# Side-chain replacements in a nanobody against a DUF465 protein

The target is a DUF465 domain-containing protein from Fundidesulfovibrio, and the sequence used may represent a single domain.

Target sequence: MFSWIVKRFKNLVSLRRQARDTAPAAFLDLSREMRELAEIAARVWPEEPAFQERVRGIREEMDQLDQLTAKPEFRMLPLKKRLELRESLIHSKTQLMDTVSTAPSPTSRPQ

Starting nanobody (VHH): QVQLQESGGGLVQAGGSLRLSCAVSGSTSNIYAYDWYRQAPGKQRELVASLLLSRRTNYADSVKGRFTITRDNAKNTVYLQMNSLKPEDTAVYYCHADRLGDGGTVADEEYWGQGTQVTVSS

Modelled complex:
Amino acid sequence: MFSWIVKRFKNLVSLRRQARDTAPAAFLDLSREMRELAEIAARVWPEEPAFQERVRGIREEMDQLDQLTAKPEFRMLPLKKRLELRESLIHSKTQLMDTVSTAPSPTSRPQ
Amino acid sequence: QVQLQESGGGLVQAGGSLRLSCAVSGSTSNIYAYDWYRQAPGKQRELVASLLLSRRTNYADSVKGRFTITRDNAKNTVYLQMNSLKPEDTAVYYCHADRLGDGGTVADEEYWGQGTQVTVSS
């Protein structure tokens, strides 16, 4: 009986945490972080076409995300779908961070 | 409303390549995921590749490294590049999209294309 009660409380805490992490506000925070990271990437590599193209793509994708999260219907999406969207954004953020941190520094090249 | 139309299927020899196209029309701004499914005769339909918003991709183990899903935003077209094709890849391939509903009681809408046949001969 106590084990069942503890398991029920853990499940409720997990669901509440997941609902918070997939609310519109959480996606707006991720969108802002992605735009900021994209701006850093654009300044670190101003003459790298691949980074500049990716930065433009990120801005377009985050504009679409912001529009989706502003709709009342967004909260009605199944939790599973909202979690998948969240994981996609975190994955993309991690990849962009790794790309920026592994890029050669412009100041380390001959001028 | 969204319409999906596949093209590019056909007959190809093992080891060959094909590129499937899925033309997407209608109200596309609410689409948050695109997928390719396939169904061989007598088998259940299986997910082959998915492309989520922010370009994250996932692949079935049986096609990983051989198939690539991409999207061309300017053309509103989703592609499946299929390389190193095997007879086991023979199936009808379906384009699929997940869309956020507009003001209705259904928030999560799904759309399917009609399918395109891919036949890989040995």

The site is mostly helical. It combines hydrophobic target residues (Leu65, Leu68, Phe74, Met76, Leu77) with charged ones (Glu61, Lys71, Glu73, Lys81) and a polar stretch from Ser88 to Ser92. Numbering runs sequentially along each chain, without an antibody scheme.

Every structure and binding effect described here is computed, and nothing has been measured. Each mutant is built on and compared with the reference, the best design so far, which is initially the starting nanobody.

## Y32F

Binder Tyr32, in CDR1, rests against target Leu77, Lys81 and Leu85. Removing its hydroxyl is predicted to be damaging, and the mutant has no reliable binding pose. The hydroxyl may matter, although the contacts show no hydrogen bond to explain why.

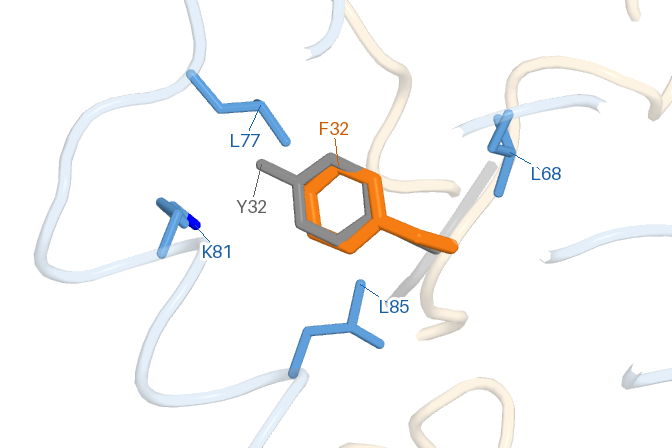
Y32F near target Leu68, Leu77, Lys81 and Leu85, with the old side chain gray, the new one orange and target residues blue. Throughout, dashed lines are the polar contacts of just the one model drawn; the text goes by what most predictions agree on, which may be fewer bonds.

## R55Y/D102K

Binder Arg55, in CDR2, forms a salt bridge with target Glu61 and lies near the like-charged target Arg54. Asp102, in CDR3, pairs with target Lys71. The double replacement is predicted to be damaging, with no dependable pose. It removes two salt bridges and could set lysine against lysine, but the effects cannot be separated.

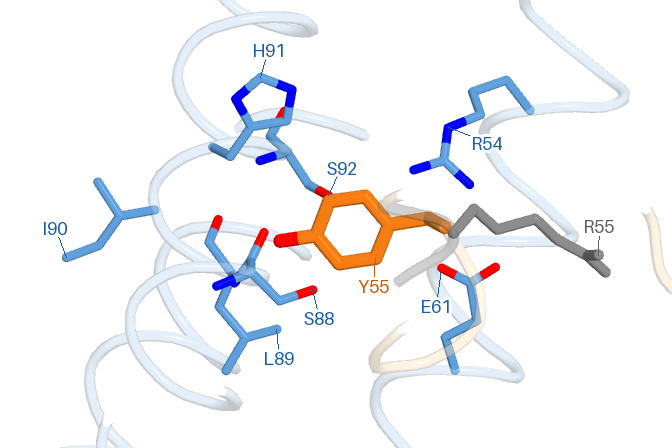
R55Y laid onto the reference pose, near target Arg54, Glu61 and Ser92.

## E110D

Binder Glu110, in CDR3, has no lasting contact with the target. Shortening it is predicted to be tolerated, leaving the reference unchanged. Aspartate also makes no consistent contact, which probably explains the indifference. Elsewhere, the binder gains a backbone hydrogen bond from Thr28 and loses a few contacts, including its Asp98 salt bridge.

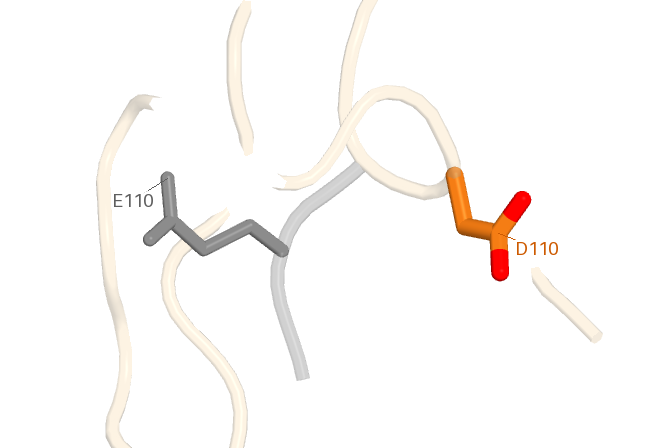
E110D, with the old binder laid onto the new pose and no target residue close enough to draw.

## A107P

Binder Ala107, in CDR3, leans on target Met76. Proline here is predicted to be damaging, and the complex cannot be modelled with confidence. Proline restricts the backbone and removes its amide hydrogen, either of which might disturb the loop.

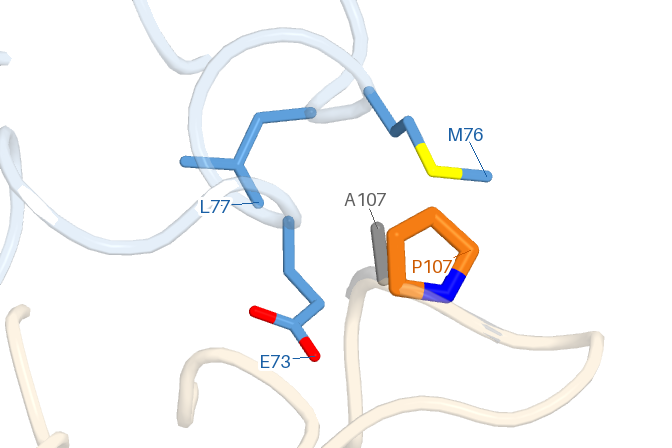
A107P beside target Glu73, Met76 and Leu77.

## Y32V

This mutant puts a small, branched side chain in place of binder Tyr32, which contacts target Leu77, Lys81 and Leu85. The predicted effect is damaging, with no convincing pose. Taken with phenylalanine, valine suggests that hydrophobic character alone is insufficient here.

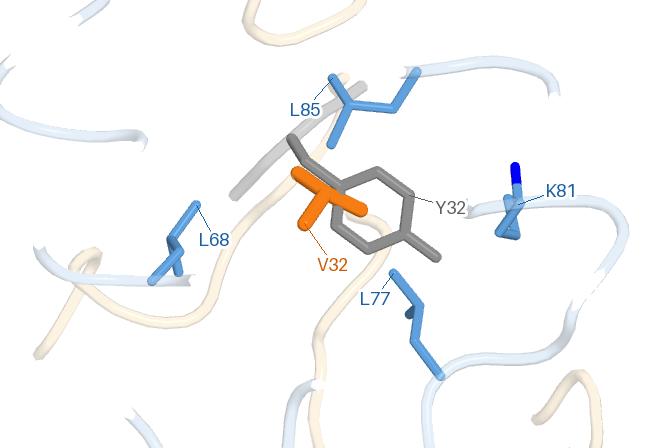
Y32V with target Leu68, Leu77, Lys81 and Leu85.

## L53K/D102A

Binder Leu53, in CDR2, lies against target Gln64 and Leu65, while Asp102 pairs with target Lys71. Together the replacements are predicted to be damaging, and no trustworthy pose emerges. A charge beside the target's leucine could be costly, as could the missing salt bridge.

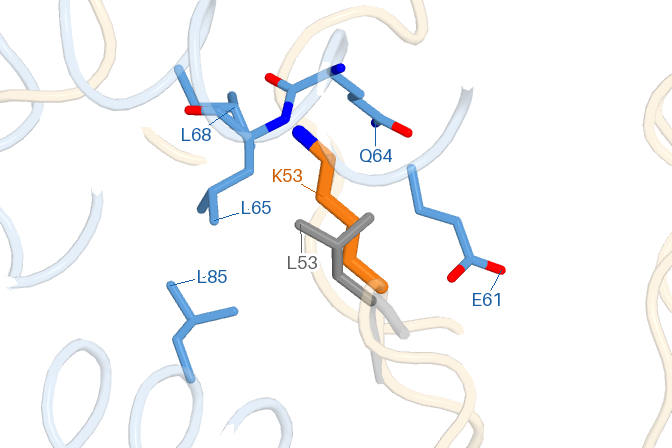
L53K laid onto the reference pose, near target Gln64, Leu65 and Leu68.

## R56H

Binder Arg56, in CDR2, contacts target Ser88 and His91 without forming a salt bridge. Histidine is predicted to be advantageous, and this mutant becomes the reference. It touches the same two residues, so the contacts do not explain the gain. Perhaps a compact, mostly neutral ring settles there more easily than a long cation.

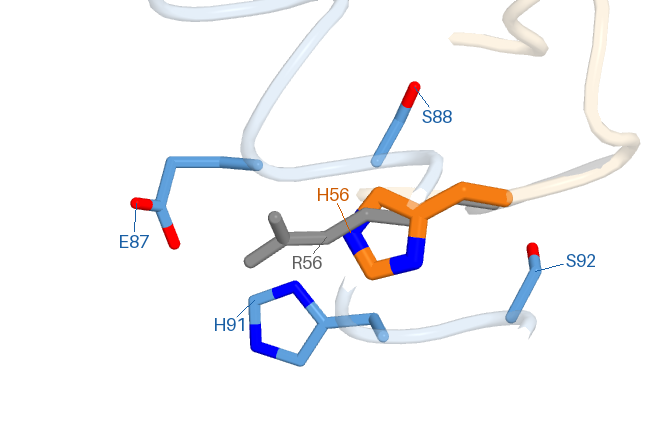
R56H beside target Glu87, Ser88, His91 and Ser92.

## A107P

Proline now replaces binder Ala107, the neighbour of target Met76, in the design carrying His56. It is predicted to be damaging here too. This time a pose is obtained and proline still touches Met76, so backbone restriction seems a likelier cause than lost packing.

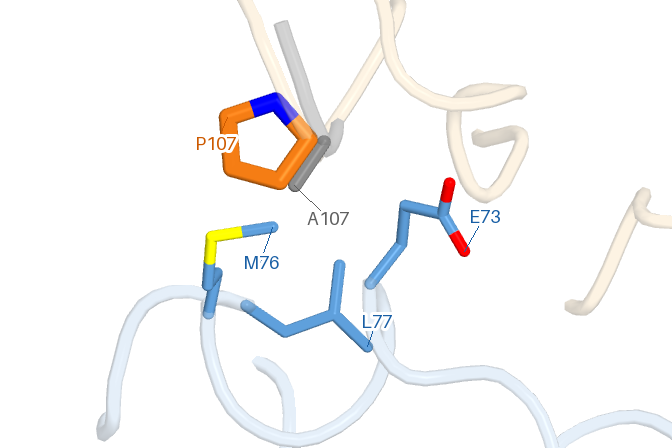
A107P near target Glu73, Met76 and Leu77.

## D108L

Binder Asp108, in CDR3, contacts target Leu77 and Pro78 and forms a salt bridge with Lys81. A leucine in its place is predicted to be damaging. It reaches target Met76, Leu77 and Pro78, but the salt bridge disappears and contacts shift in CDR1 and CDR2. Extra hydrophobic contact apparently fails to repay the lost charge pair.

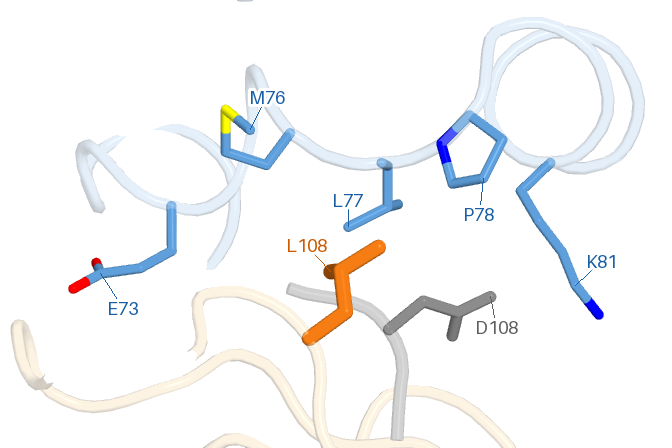
D108L among target Met76, Leu77, Pro78 and Lys81.

## G104R

Binder Gly104, in CDR3, only grazes target Met76. Introducing arginine is predicted to be damaging. It finds no stable partner, while binder Ser29 and Ser54 each lose a hydrogen bond. The effect may be indirect, and the local contacts offer no clear explanation.

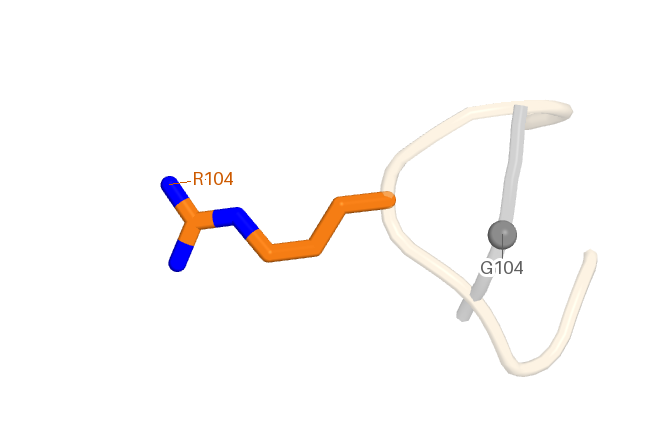
G104R, with no target residue near enough to draw.

## S54G

Binder Ser54, in CDR2, hydrogen-bonds to target Ser88 and Ser92 and touches Leu89. Removing its side chain is predicted to be damaging. Glycine keeps none of these contacts, and the interface rearranges, with binder His56 now bonding to target Glu61. The serine's small hydroxyl probably anchors CDR2 to this helix.

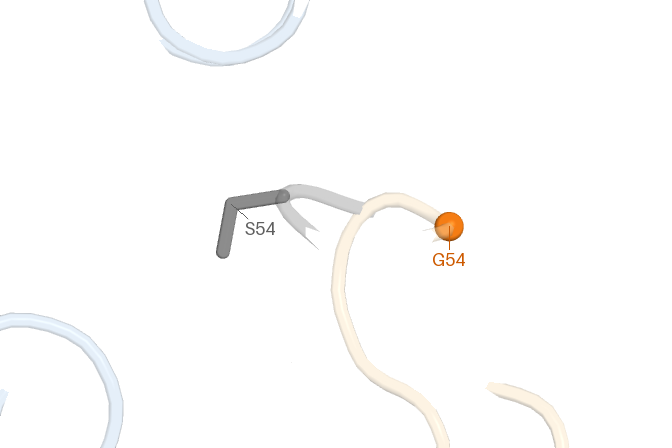
S54G, with the old binder laid onto the new pose and no target residue within drawing range.

## L52K/G104R

Binder Leu52, in CDR2, sits against target Leu85 and Ser88, and Gly104 brushes target Met76. The pair is predicted to be advantageous, and both replacements enter the reference. Lys52 keeps the Ser88 contact, while Arg104 again has no steady partner.

Since G104R alone fares worse on the same background, the gain probably comes from L52K or from the combination. Lysine might complement the nearby target Glu84, but no salt bridge is seen.

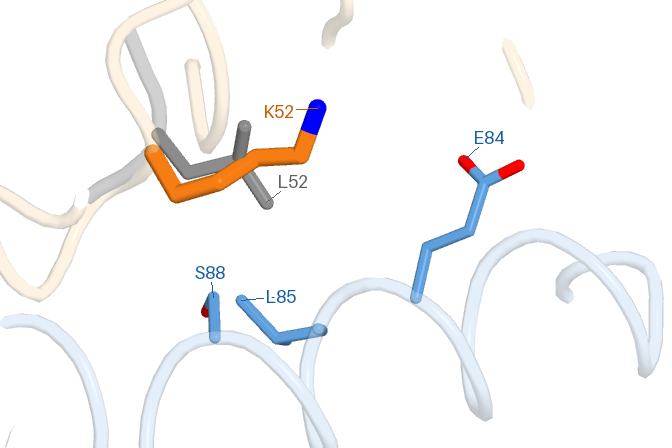
L52K near target Glu84, Leu85 and Ser88.

## D102Y/D108L

In the current reference, binder Asp102 just reaches target Glu73, while Asp108 contacts target Leu77 and Pro78 and pairs with Lys81. Replacing both is predicted to be severely damaging, leaving no credible pose. D108L is already unfavorable alone in an earlier design, and losing a second acid near the target's lysines may compound the cost.

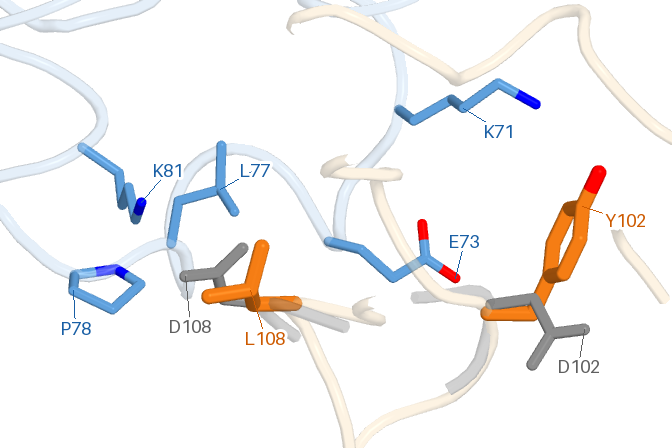
D102Y/D108L with target Lys71, Glu73, Leu77, Pro78 and Lys81.

## G103S

The backbone of binder Gly103, in CDR3, hydrogen-bonds to target Glu73. Serine is predicted to be advantageous and is carried into the reference. It makes only marginal contact with Glu73, and a backbone bond from binder Ser54 to target Arg54 is lost.

However, binder Asp102 now pairs with target Lys71, binder Glu110 pairs with target Lys81, and binder Ala107 touches target Glu73. Serine may favor a loop shape that presents the acids better.

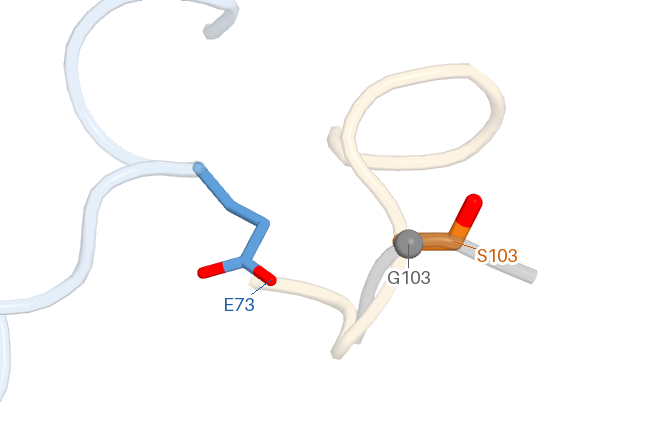
G103S beside target Glu73.

## R55Y/D102A

Binder Arg55 and Asp102 form salt bridges with target Glu61 and Lys71, respectively. Neutralizing both is predicted to be damaging. Tyr55 still touches Glu61 and Ala102 skims target Glu73, but both bridges are gone, along with several hydrogen bonds from binder Ser54. Either replacement could be responsible.

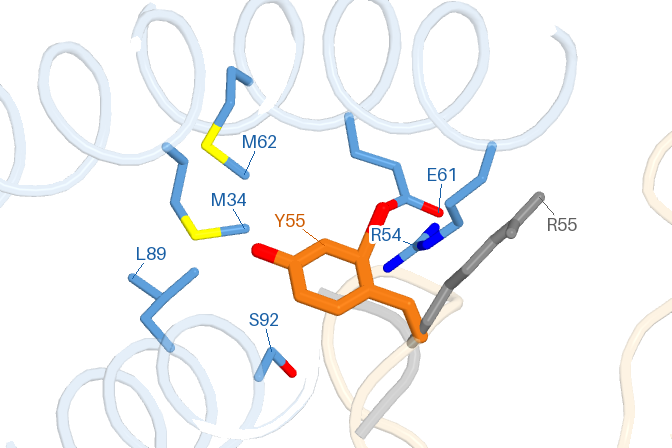
R55Y near target Arg54, Glu61, Leu89 and Ser92.

## L100Y

Binder Leu100, in CDR3, nestles among target Leu68, Lys71, Glu73, Phe74 and Leu77. The prediction for tyrosine is strongly damaging, with no reliable placement of the binder. This largely hydrophobic pocket probably cannot accommodate a longer, rigid ring with a polar tip.

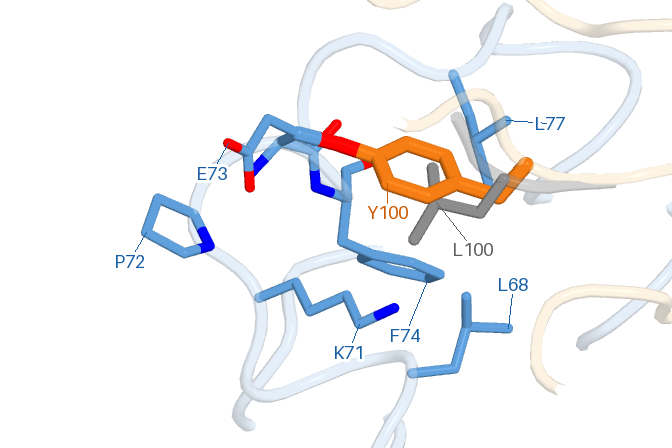
L100Y among target Leu68, Lys71, Glu73, Phe74 and Leu77.

## Y32N

Binder Tyr32 now lies against target Leu68 and Leu77. Asparagine is predicted to be highly damaging, and no well-defined pose results. A short amide is presumably a poor partner for two leucines. With phenylalanine and valine also unfavorable, the position seems to need both the ring and its hydroxyl.

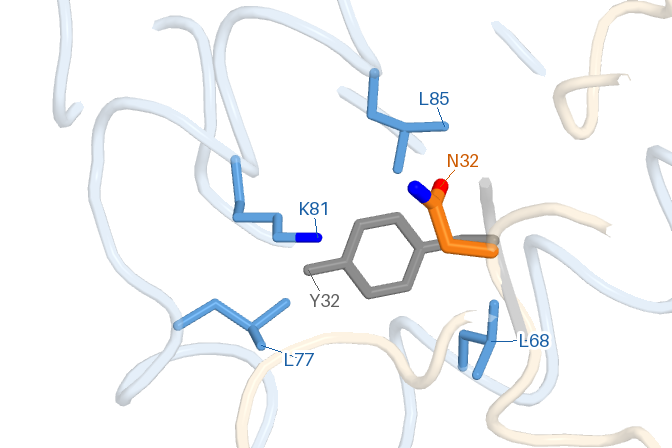
Y32N near target Leu68, Leu77, Lys81 and Leu85.

## H56L/V106R

Binder His56 contacts target Ser88 and His91, whereas Val106, in CDR3, has no regular partner. This pair is predicted to be tolerated, and the reference stands. Leu56 touches target Ser88 and Leu89, Arg106 makes no lasting contact, and binder Ser54 loses its bonds to Ser88. Both positions may be permissive, though opposing effects could cancel.

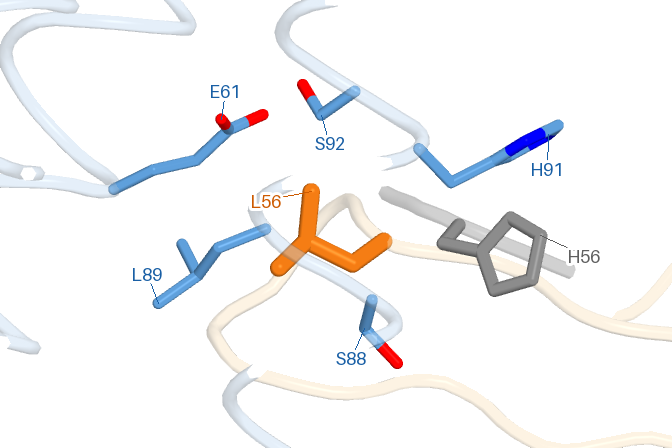
H56L beside target Ser88, Leu89, His91 and Ser92.

## The final design and what the target favors

The best design carries L52K/R56H/G103S/G104R. Its predicted binding is far better than that of the starting nanobody, and its modelled interface is moderately confident.

Final sequence: QVQLQESGGGLVQAGGSLRLSCAVSGSTSNIYAYDWYRQAPGKQRELVASLKLSRHTNYADSVKGRFTITRDNAKNTVYLQMNSLKPEDTAVYYCHADRLGDSRTVADEEYWGQGTQVTVSS

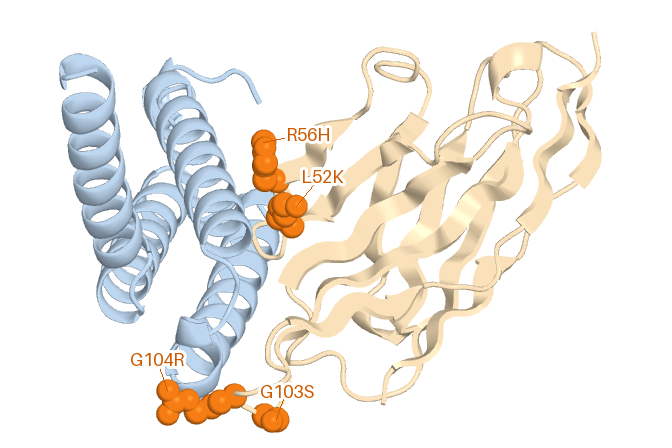
The whole final complex, with the target pale blue, the binder pale orange and side chains that differ from the start as orange spheres.

The predictions favor a hydrophobic centre, with binder Leu100 in the pocket around target Leu68, Phe74 and Leu77, and tyrosine specifically at binder position 32. In CDR2, they favor the small hydroxyl of Ser54 facing target Ser88 and Ser92, and histidine over arginine at position 56. Lysine at binder position 52 has support only in combination with Arg104.

Around that centre, the preferred models match charges. Binder Asp98, Asp108 and Glu110 meet target Lys81, binder Asp102 meets target Lys71, and binder Arg55 meets target Glu61. Among these, the evidence is clearest for Asp108, since Arg55 and Asp102 are changed only in double mutants. Serine at binder position 103 appears to help the CDR3 acids reach their partners.

The predictions argue against tyrosine at binder position 100, proline at 107, glycine at 54, replacing Tyr32, and trading salt bridges for hydrophobic contact.